A surface that mixes exposed hydrophobic side chains with positive charges poses an awkward problem: a binder must cover the nonpolar groups without stranding the charged ones away from water. Such a surface lies across the helices, strands and loops of small ribosomal subunit protein bS16 from Buchnera aphidicola subsp. Baizongia pistaciae.

The target sequence is: MVKIRLVRLGAKKRPFYKIVIADSRYPRNGKFIEKIGFFKPLLSIKHPPQICINTLRITHWIKNGAIMSKRVKKLVKIHSYINKKIK

The binder is a nanobody of 123 residues, starting as: QVQLVESGGGMVQPGGSLRLSCAASGFILEYFNMHWVRRAPGKGPEWVSTIEGLLDTTYYADSVKGRFTISRDNAKNTLYLQMNSLKPEDTALYYCAKQTISLGGSGESSLYWGQGTQVTVSS

Structure prediction before any mutation:
Amino acid sequence: MVKIRLVRLGAKKRPFYKIVIADSRYPRNGKFIEKIGFFKPLLSIKHPPQICINTLRITHWIKNGAIMSKRVKKLVKIHSYINKKIK
Amino acid sequence: QVQLVESGGGMVQPGGSLRLSCAASGFILEYFNMHWVRRAPGKGPEWVSTIEGLLDTTYYADSVKGRFTISRDNAKNTLYLQMNSLKPEDTALYYCAKQTISLGGSGESSLYWGQGTQVTVSS
């Protein structure tokens, strides 16, 4: 089973997340197939959160049956929402 | 258009409680980091509290920890600040603010502000 999930990195006060494609047979803290983006959450009111998703790669994996975690689903919704609102 | 409308302020005695509301329109509040910021008379803006859009993590200034609680109701697209054990030092105009999200490393932070709601704590 191939999953799309977040891998938390960085310090306790400054988390950073990779968005990765992982085989469920891999150890949780082990290897992954591909990094397809990142999410840098709030560090301060002066530094906006940052979302980067490779839309071609994530679409490819979803089409081929990869299952998104709950947090990845929401992150993808937010990313799509912002891209649509270029008004 | 993006609109934020604060309400629920008023005059209370020390030790009292108020719940502030921030009704959002023109965007999905749940998706964005939302902040409460206050401006006391003769002072610049002071950050009070934040709730993260994706992670739901909450943060508080040291001056309000244990007394204030930030929350949101996604169905009503509304942000809240529950303020307990109010002190005269909490007297201020309270604003809610929406923080932008950067895609692909734009890097610039913008905040959209409401008009504010006045909280006055006096004996």

Numbering is sequential along each chain and follows no antibody scheme. All structures and binding outcomes here come from prediction, and none has been measured. At the outset, the binder's CDR1 loop lies along the target helix bearing K74 and Y81, CDR2 covers target F39 and L42, and CDR3 reaches from target I45 and P49 to I82. Each variant is made from the running best, initially the starting design, and its substitutions are carried forward only if it improves on that design.

In terms of binding the target, N to I at position 33 is predicted to make the binder far inferior to the running best. Binder N33, in CDR1, only grazes target L42 and P49, yet with isoleucine the binder can no longer be placed reliably. Such light contacts do not explain so large a loss; the site may need a polar group or dislike branching next to the backbone.

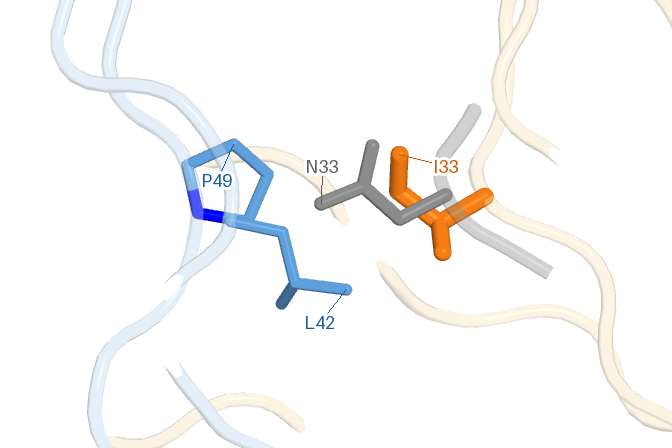
N to I at position 33 beside target L42 and P49, with the old side chain gray, the new one orange and target residues blue. These views use one predicted model apiece and draw its polar contacts as dashes; the text follows the consensus of the predictions, so the two can differ.

The flag on L to W at position 103 with G to T at position 104 is a possible loss of predicted affinity. Binder L103 rests on target H79 and I82, whereas the larger tryptophan keeps H79 but exchanges I82 for N83 and I86. Binder position 104 stays marginal, and a new salt bridge from binder D56 to target K74 does not rescue the variant. Leaving I82 may be the cost, although neither substitution is tested alone.

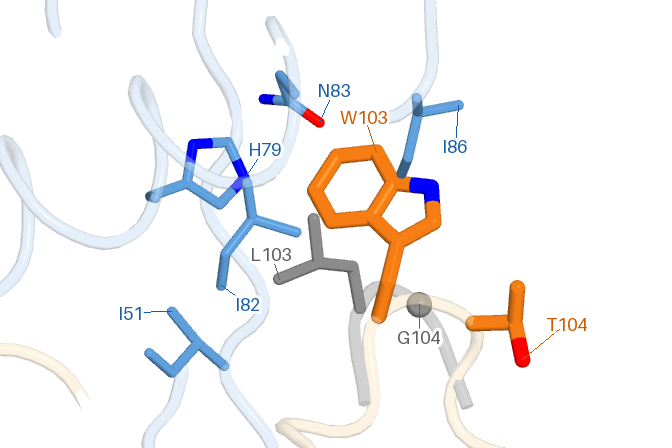
L to W at position 103 and G to T at position 104, with target I51, H79, I82, N83 and I86.

Assuming the binder acquires L to R at position 54 and G to Y at position 104, the complex is expected to be much less stable. Binder L54 sits among target F39, K74, L75 and I78, while binder G104 brushes target Q50 and I51. The variant has no dependable bound structure. Arginine may be repelled by the basic surroundings, or tyrosine may not fit in place of glycine.

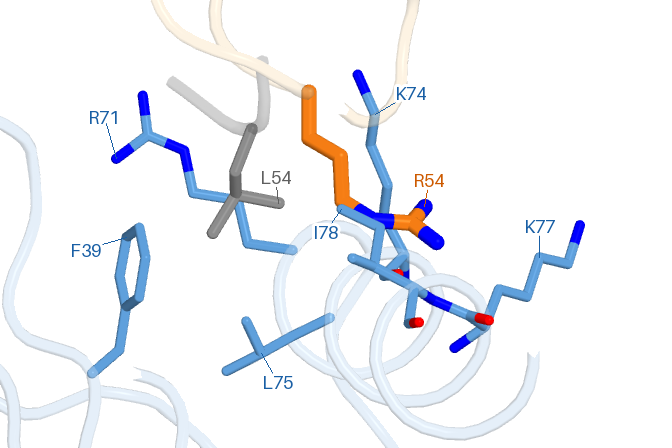
L to R at position 54, laid onto the earlier design's pose, among target F39, R71, K74, L75 and I78.

For predicted binding, Y to L at position 59 with L to F at position 111 leaves the binder on par with the running best. Binder L59 has little of the tyrosine's contact with target L42, while F111 meets target I45 as leucine does. Binder H35 and T50 also lose their packing, which suggests some slack in the contacts around this target loop.

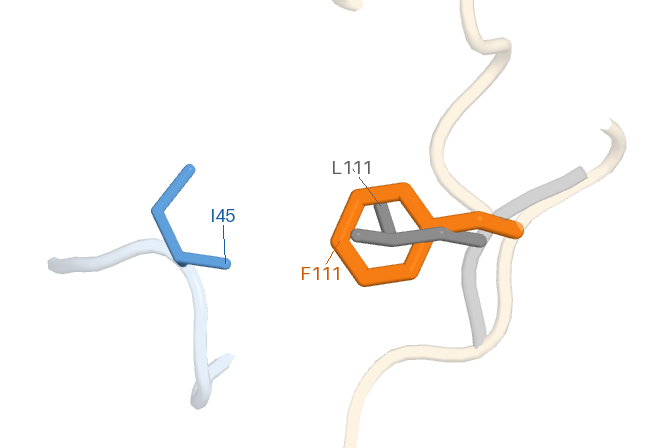
L to F at position 111 beside target I45.

For T to E at position 100, the prediction flags possibly unchanged affinity. Either residue at this CDR3 position merely skims target P48 and P49, and the added carboxylate finds no charged partner on the target.

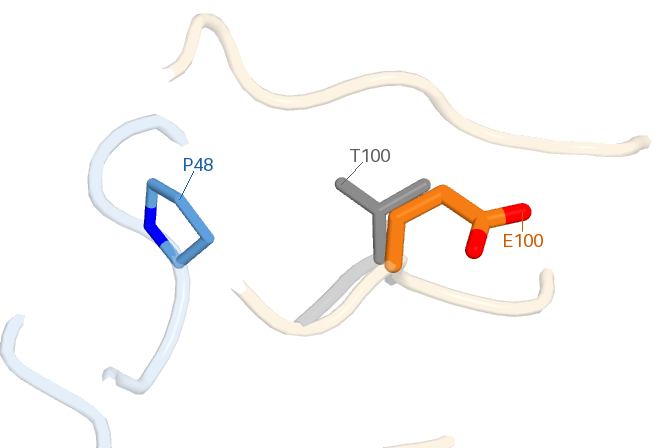
T to E at position 100 near target P48.

If the binder acquires T to G at position 100, the complex is predicted to be more stable. Glycine makes the same faint contact with target P48 and P49, so the contacts do not explain the gain. Because it permits backbone angles unfavorable to both threonine and glutamate, it may let CDR3 settle with less strain. This variant becomes the running best.

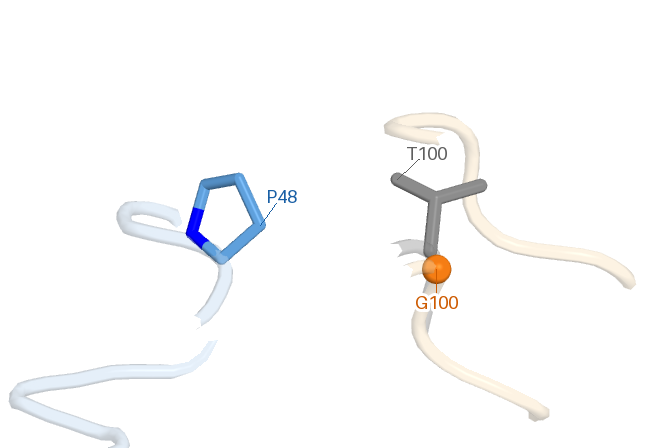
T to G at position 100 near target P48.

In terms of modelled binding, E to D at position 30 with G to L at position 53 makes the binder superior to the running best. The shorter acid keeps the salt bridge to target K74 but no longer packs against it. Binder position 53 trades a backbone hydrogen bond to K74 for side-chain packing on target F39 and P49. Binder L54 also gains contact with target R71, and binder R72 no longer holds its positive charge near target K74. Added nonpolar burial and reduced repulsion are plausible reasons, but the credit cannot be divided. Both substitutions are carried forward.

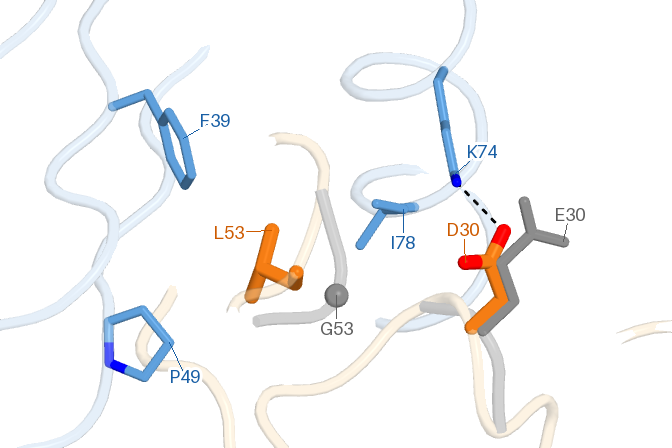
G to L at position 53 and E to D at position 30, with target F39, P49, K74 and I78.

The computed flag on L to F at position 54 is no apparent change in affinity. Binder L54 now lies against target F39, R71 and K74. The ring gives up K74 and adds target L6, Y17 and L75, while binder L55 loses Y17 and binder L103 loses target N83. Gains and losses seem to cancel.

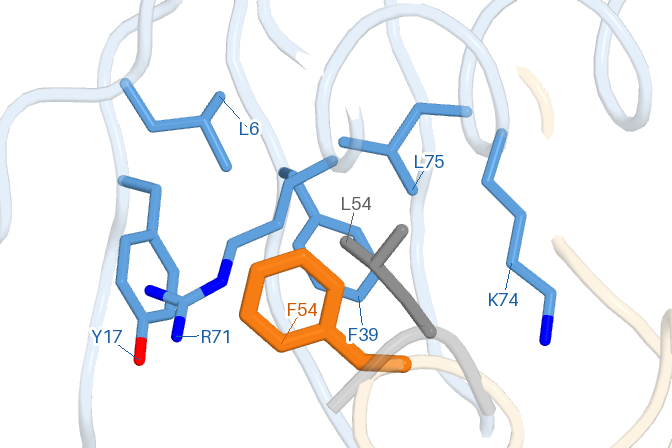
L to F at position 54 among target L6, Y17, F39, R71, K74 and L75.

Assuming the binder acquires L to F at both positions 55 and 111, the complex is expected to be as stable as before. Binder F55 retains target Y17 and R71 but loses P41, and binder F111 stays on target I45. Neither ring finds a partner that leucine cannot reach.

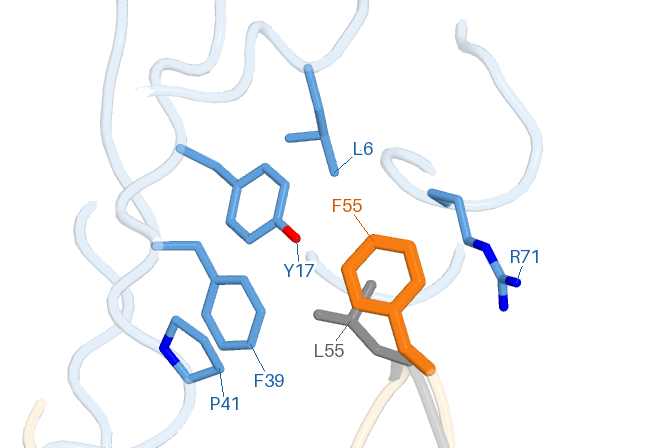
L to F at position 55 with target L6, Y17, F39, P41 and R71.

As for binding the target, G to W at position 26 is predicted to leave the binder level with the running best. Binder G26 lightly contacts target Y81 and K85. W26 forms a hydrogen bond to K85 through its backbone, as glycine does in the starting design, so the large side chain appears to add nothing.

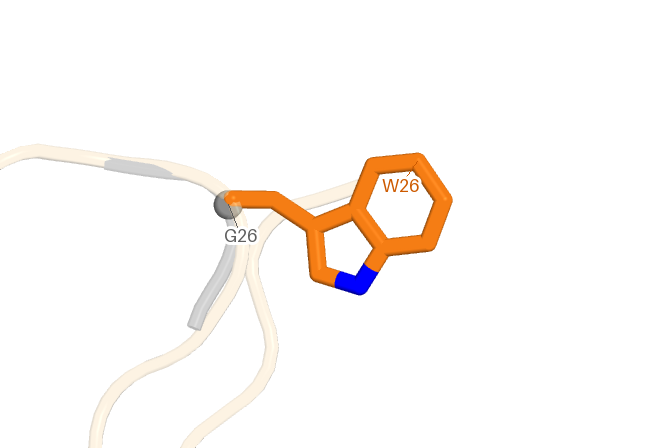
G to W at position 26, with no target residue close enough to be drawn.

L to M at position 53 is flagged as possibly neutral for predicted affinity. Methionine preserves the packing on target F39 and P49 and extends to I78. Binder N33 and T50 gain contact with target L42, while binder Q99 loses a hydrogen bond to the backbone of target H47. Either nonpolar chain appears to fill this space adequately.

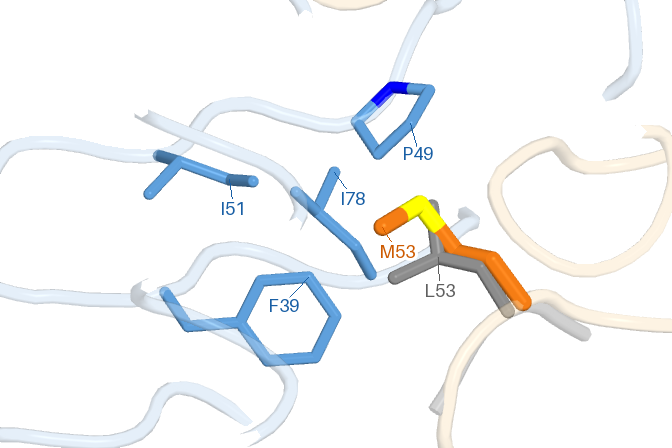
L to M at position 53 with target F39, P49, I51 and I78.

Should the binder acquire L to E at position 54, the modelled complex is about as stable as before. Glutamate still packs against target F39 and R71, exchanges K74 for L75, and forms a salt bridge with R71. The ion pair may repay the cost of partly removing a carboxylate from water, with nothing left over.

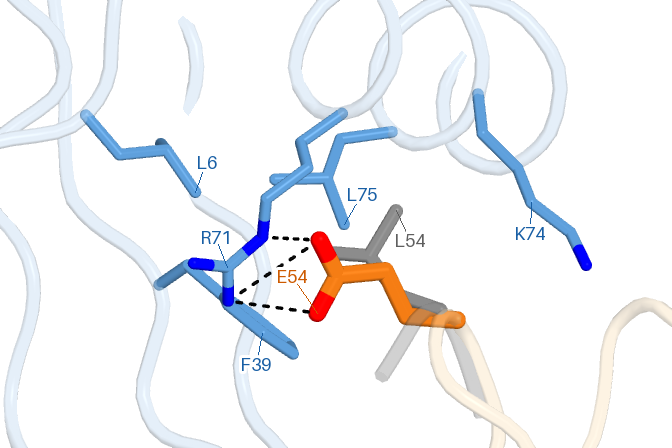
L to E at position 54 among target L6, F39, R71, K74 and L75.

In terms of computed binding, E to V at position 108 puts the binder on par with the running best. Binder E108 has no persistent target contact, and valine only brushes target K46 and P48. The position seems too peripheral for this change to matter.

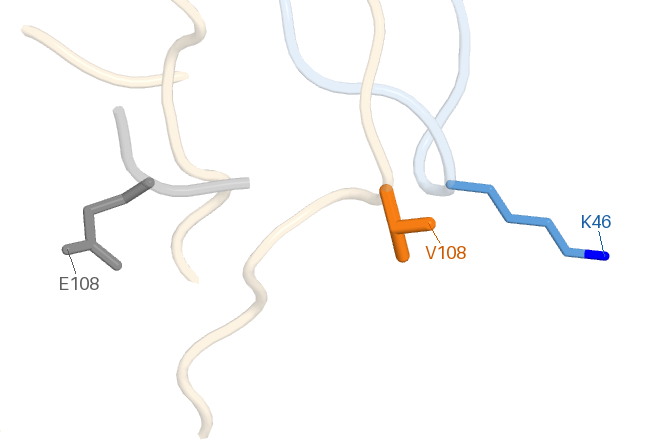
E to V at position 108 near target K46, with the old binder laid onto the new pose.

The flag on F to S at position 27 with F to L at position 32 is a large predicted loss of affinity. Binder F32 packs against target Y81 and I82 and binder F27 grazes Y81, but neither replacement keeps hold of the target. The backbone hydrogen bond from binder I28 to target Y81 and the salt bridge from binder D30 to target K74 also disappear. Losses this widespread suggest that one or both rings support the shape of CDR1.

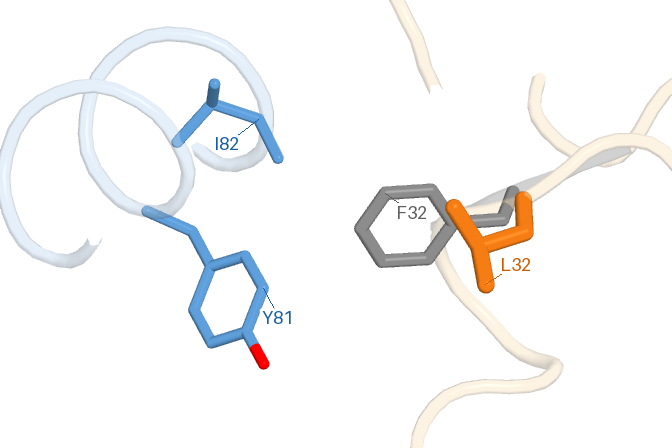
F to L at position 32 beside target Y81 and I82.

Assuming the binder acquires S to R at position 102, the predicted stability of the complex stays about the same. Arginine adds packing on target P48 and Q50, while the main-chain hydrogen bonds to target P49 and I51 persist. This position probably works through its backbone, which serine supplies equally well.

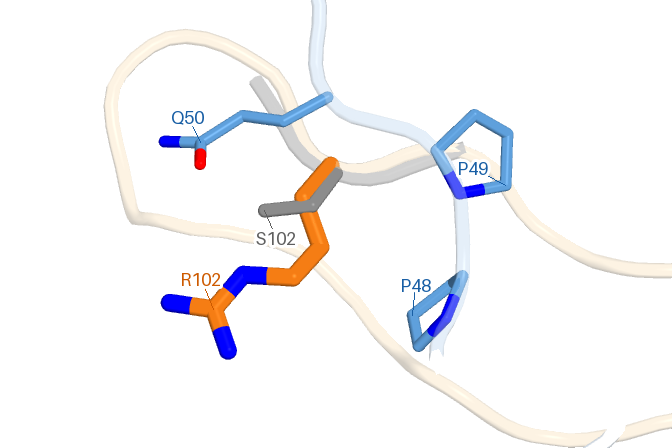
S to R at position 102 with target P48, P49 and Q50.

For binding the target, L to A at position 54 with S to F at position 106 is expected to make the binder inferior to the running best. Alanine reaches target L75 but gives up leucine's contacts with F39, R71 and K74. Binder position 106 remains at the fringe of target I86. Lost packing at position 54 is the likelier cause, though it is not isolated.

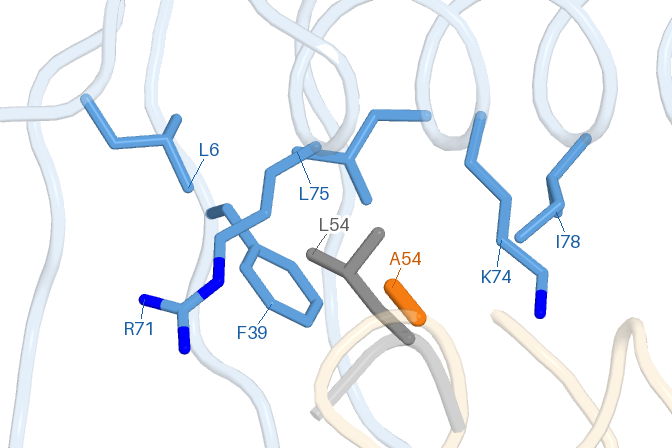
L to A at position 54 among target F39, R71, K74, L75 and I78.

For D to W at position 30 with L to I at position 54, the prediction flags a possible affinity loss. Tryptophan cannot form the aspartate's salt bridge and scarcely meets target K74. Isoleucine keeps leucine's partners and adds target L75 and I78. The missing ion pair is therefore the natural suspect, although isoleucine's different shape could contribute.

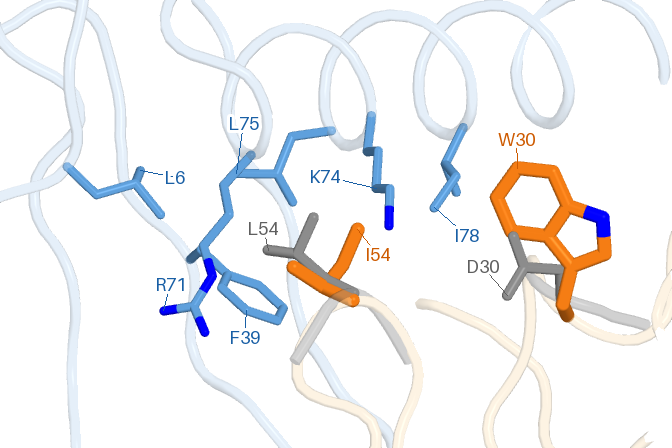
L to I at position 54 and D to W at position 30, with target F39, R71, K74, L75 and I78.

If the binder acquires N to D at position 33, the complex is expected to be more stable. In the running best, binder N33 forms a hydrogen bond to the backbone of target P41; aspartate instead packs against target L42. Binder D30 and L53 gain backbone hydrogen bonds to target K74, although some CDR2 packing is lost and binder R72 again approaches that lysine. Aspartate, unlike isoleucine, preserves asparagine's shape and polarity, and its charge may suit this basic target. The substitution is carried forward.

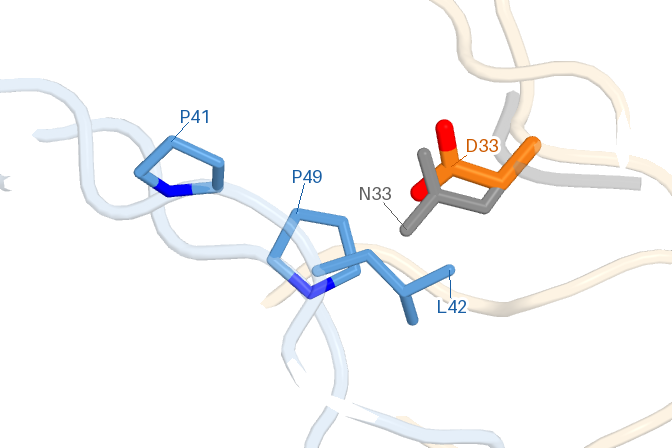
N to D at position 33 with target P41, L42 and P49.

In terms of predicted binding, Q to L at position 99 makes the binder inferior to the running best. Binder Q99 lies against target L42 and P48. Leucine keeps P48 but shifts from L42 to I45, and binder H35 loses its own contact with I45. The added hydrophobic group may simply displace a useful neighbor.

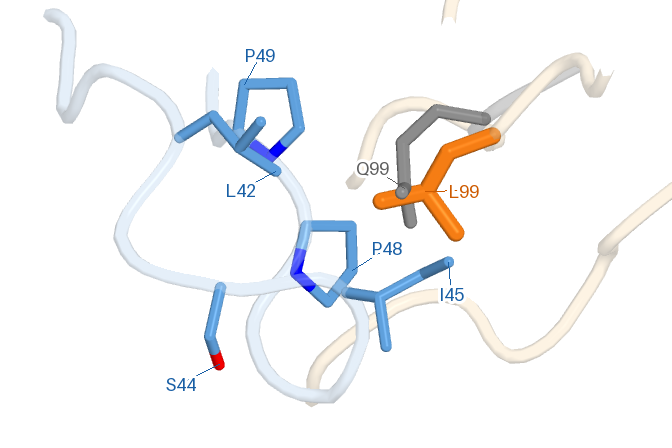
Q to L at position 99 with target L42, S44, I45, P48 and P49.

The best design overall combines E to D at position 30, N to D at position 33, G to L at position 53 and T to G at position 100. It is predicted to bind far better than the starting design, and its interface is modelled with confidence.

Its sequence is: QVQLVESGGGMVQPGGSLRLSCAASGFILDYFDMHWVRRAPGKGPEWVSTIELLLDTTYYADSVKGRFTISRDNAKNTLYLQMNSLKPEDTALYYCAKQGISLGGSGESSLYWGQGTQVTVSS

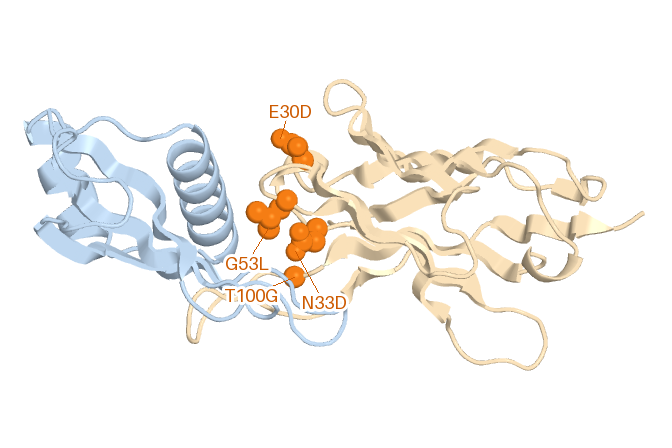
The whole final complex, with the target pale blue, the binder pale orange and the side chains that differ from the start as orange spheres.

The predictions favor a binder that covers this target's nonpolar patches and sets small acids beside them. In CDR1, that means an acid at position 30 for target K74, aspartate at 33 beside target L42, and aromatic residues at 31 and 32 against the helix around target Y81, with binder F27 retained. In CDR2, leucine or methionine at 53 covers target F39 and P49, while position 54 appears to need enough length to reach target F39 and R71, which leucine, phenylalanine and glutamate all provide. In CDR3, the favored arrangement has glutamine at 99, glycine at 100, aliphatic residues at 101 and 103 against target I51 and I82, and a backbone at 102 paired with target P49 and I51.

The predictions disfavor isoleucine at binder position 33 and leucine at 99. On the less direct evidence of paired substitutions, they also argue against removing the acid at 30 or the rings at 27 and 32, placing arginine or alanine at 54, and enlarging 103 to tryptophan. Extra bulk at binder positions 26, 55, 102 and 111 brings no predicted gain.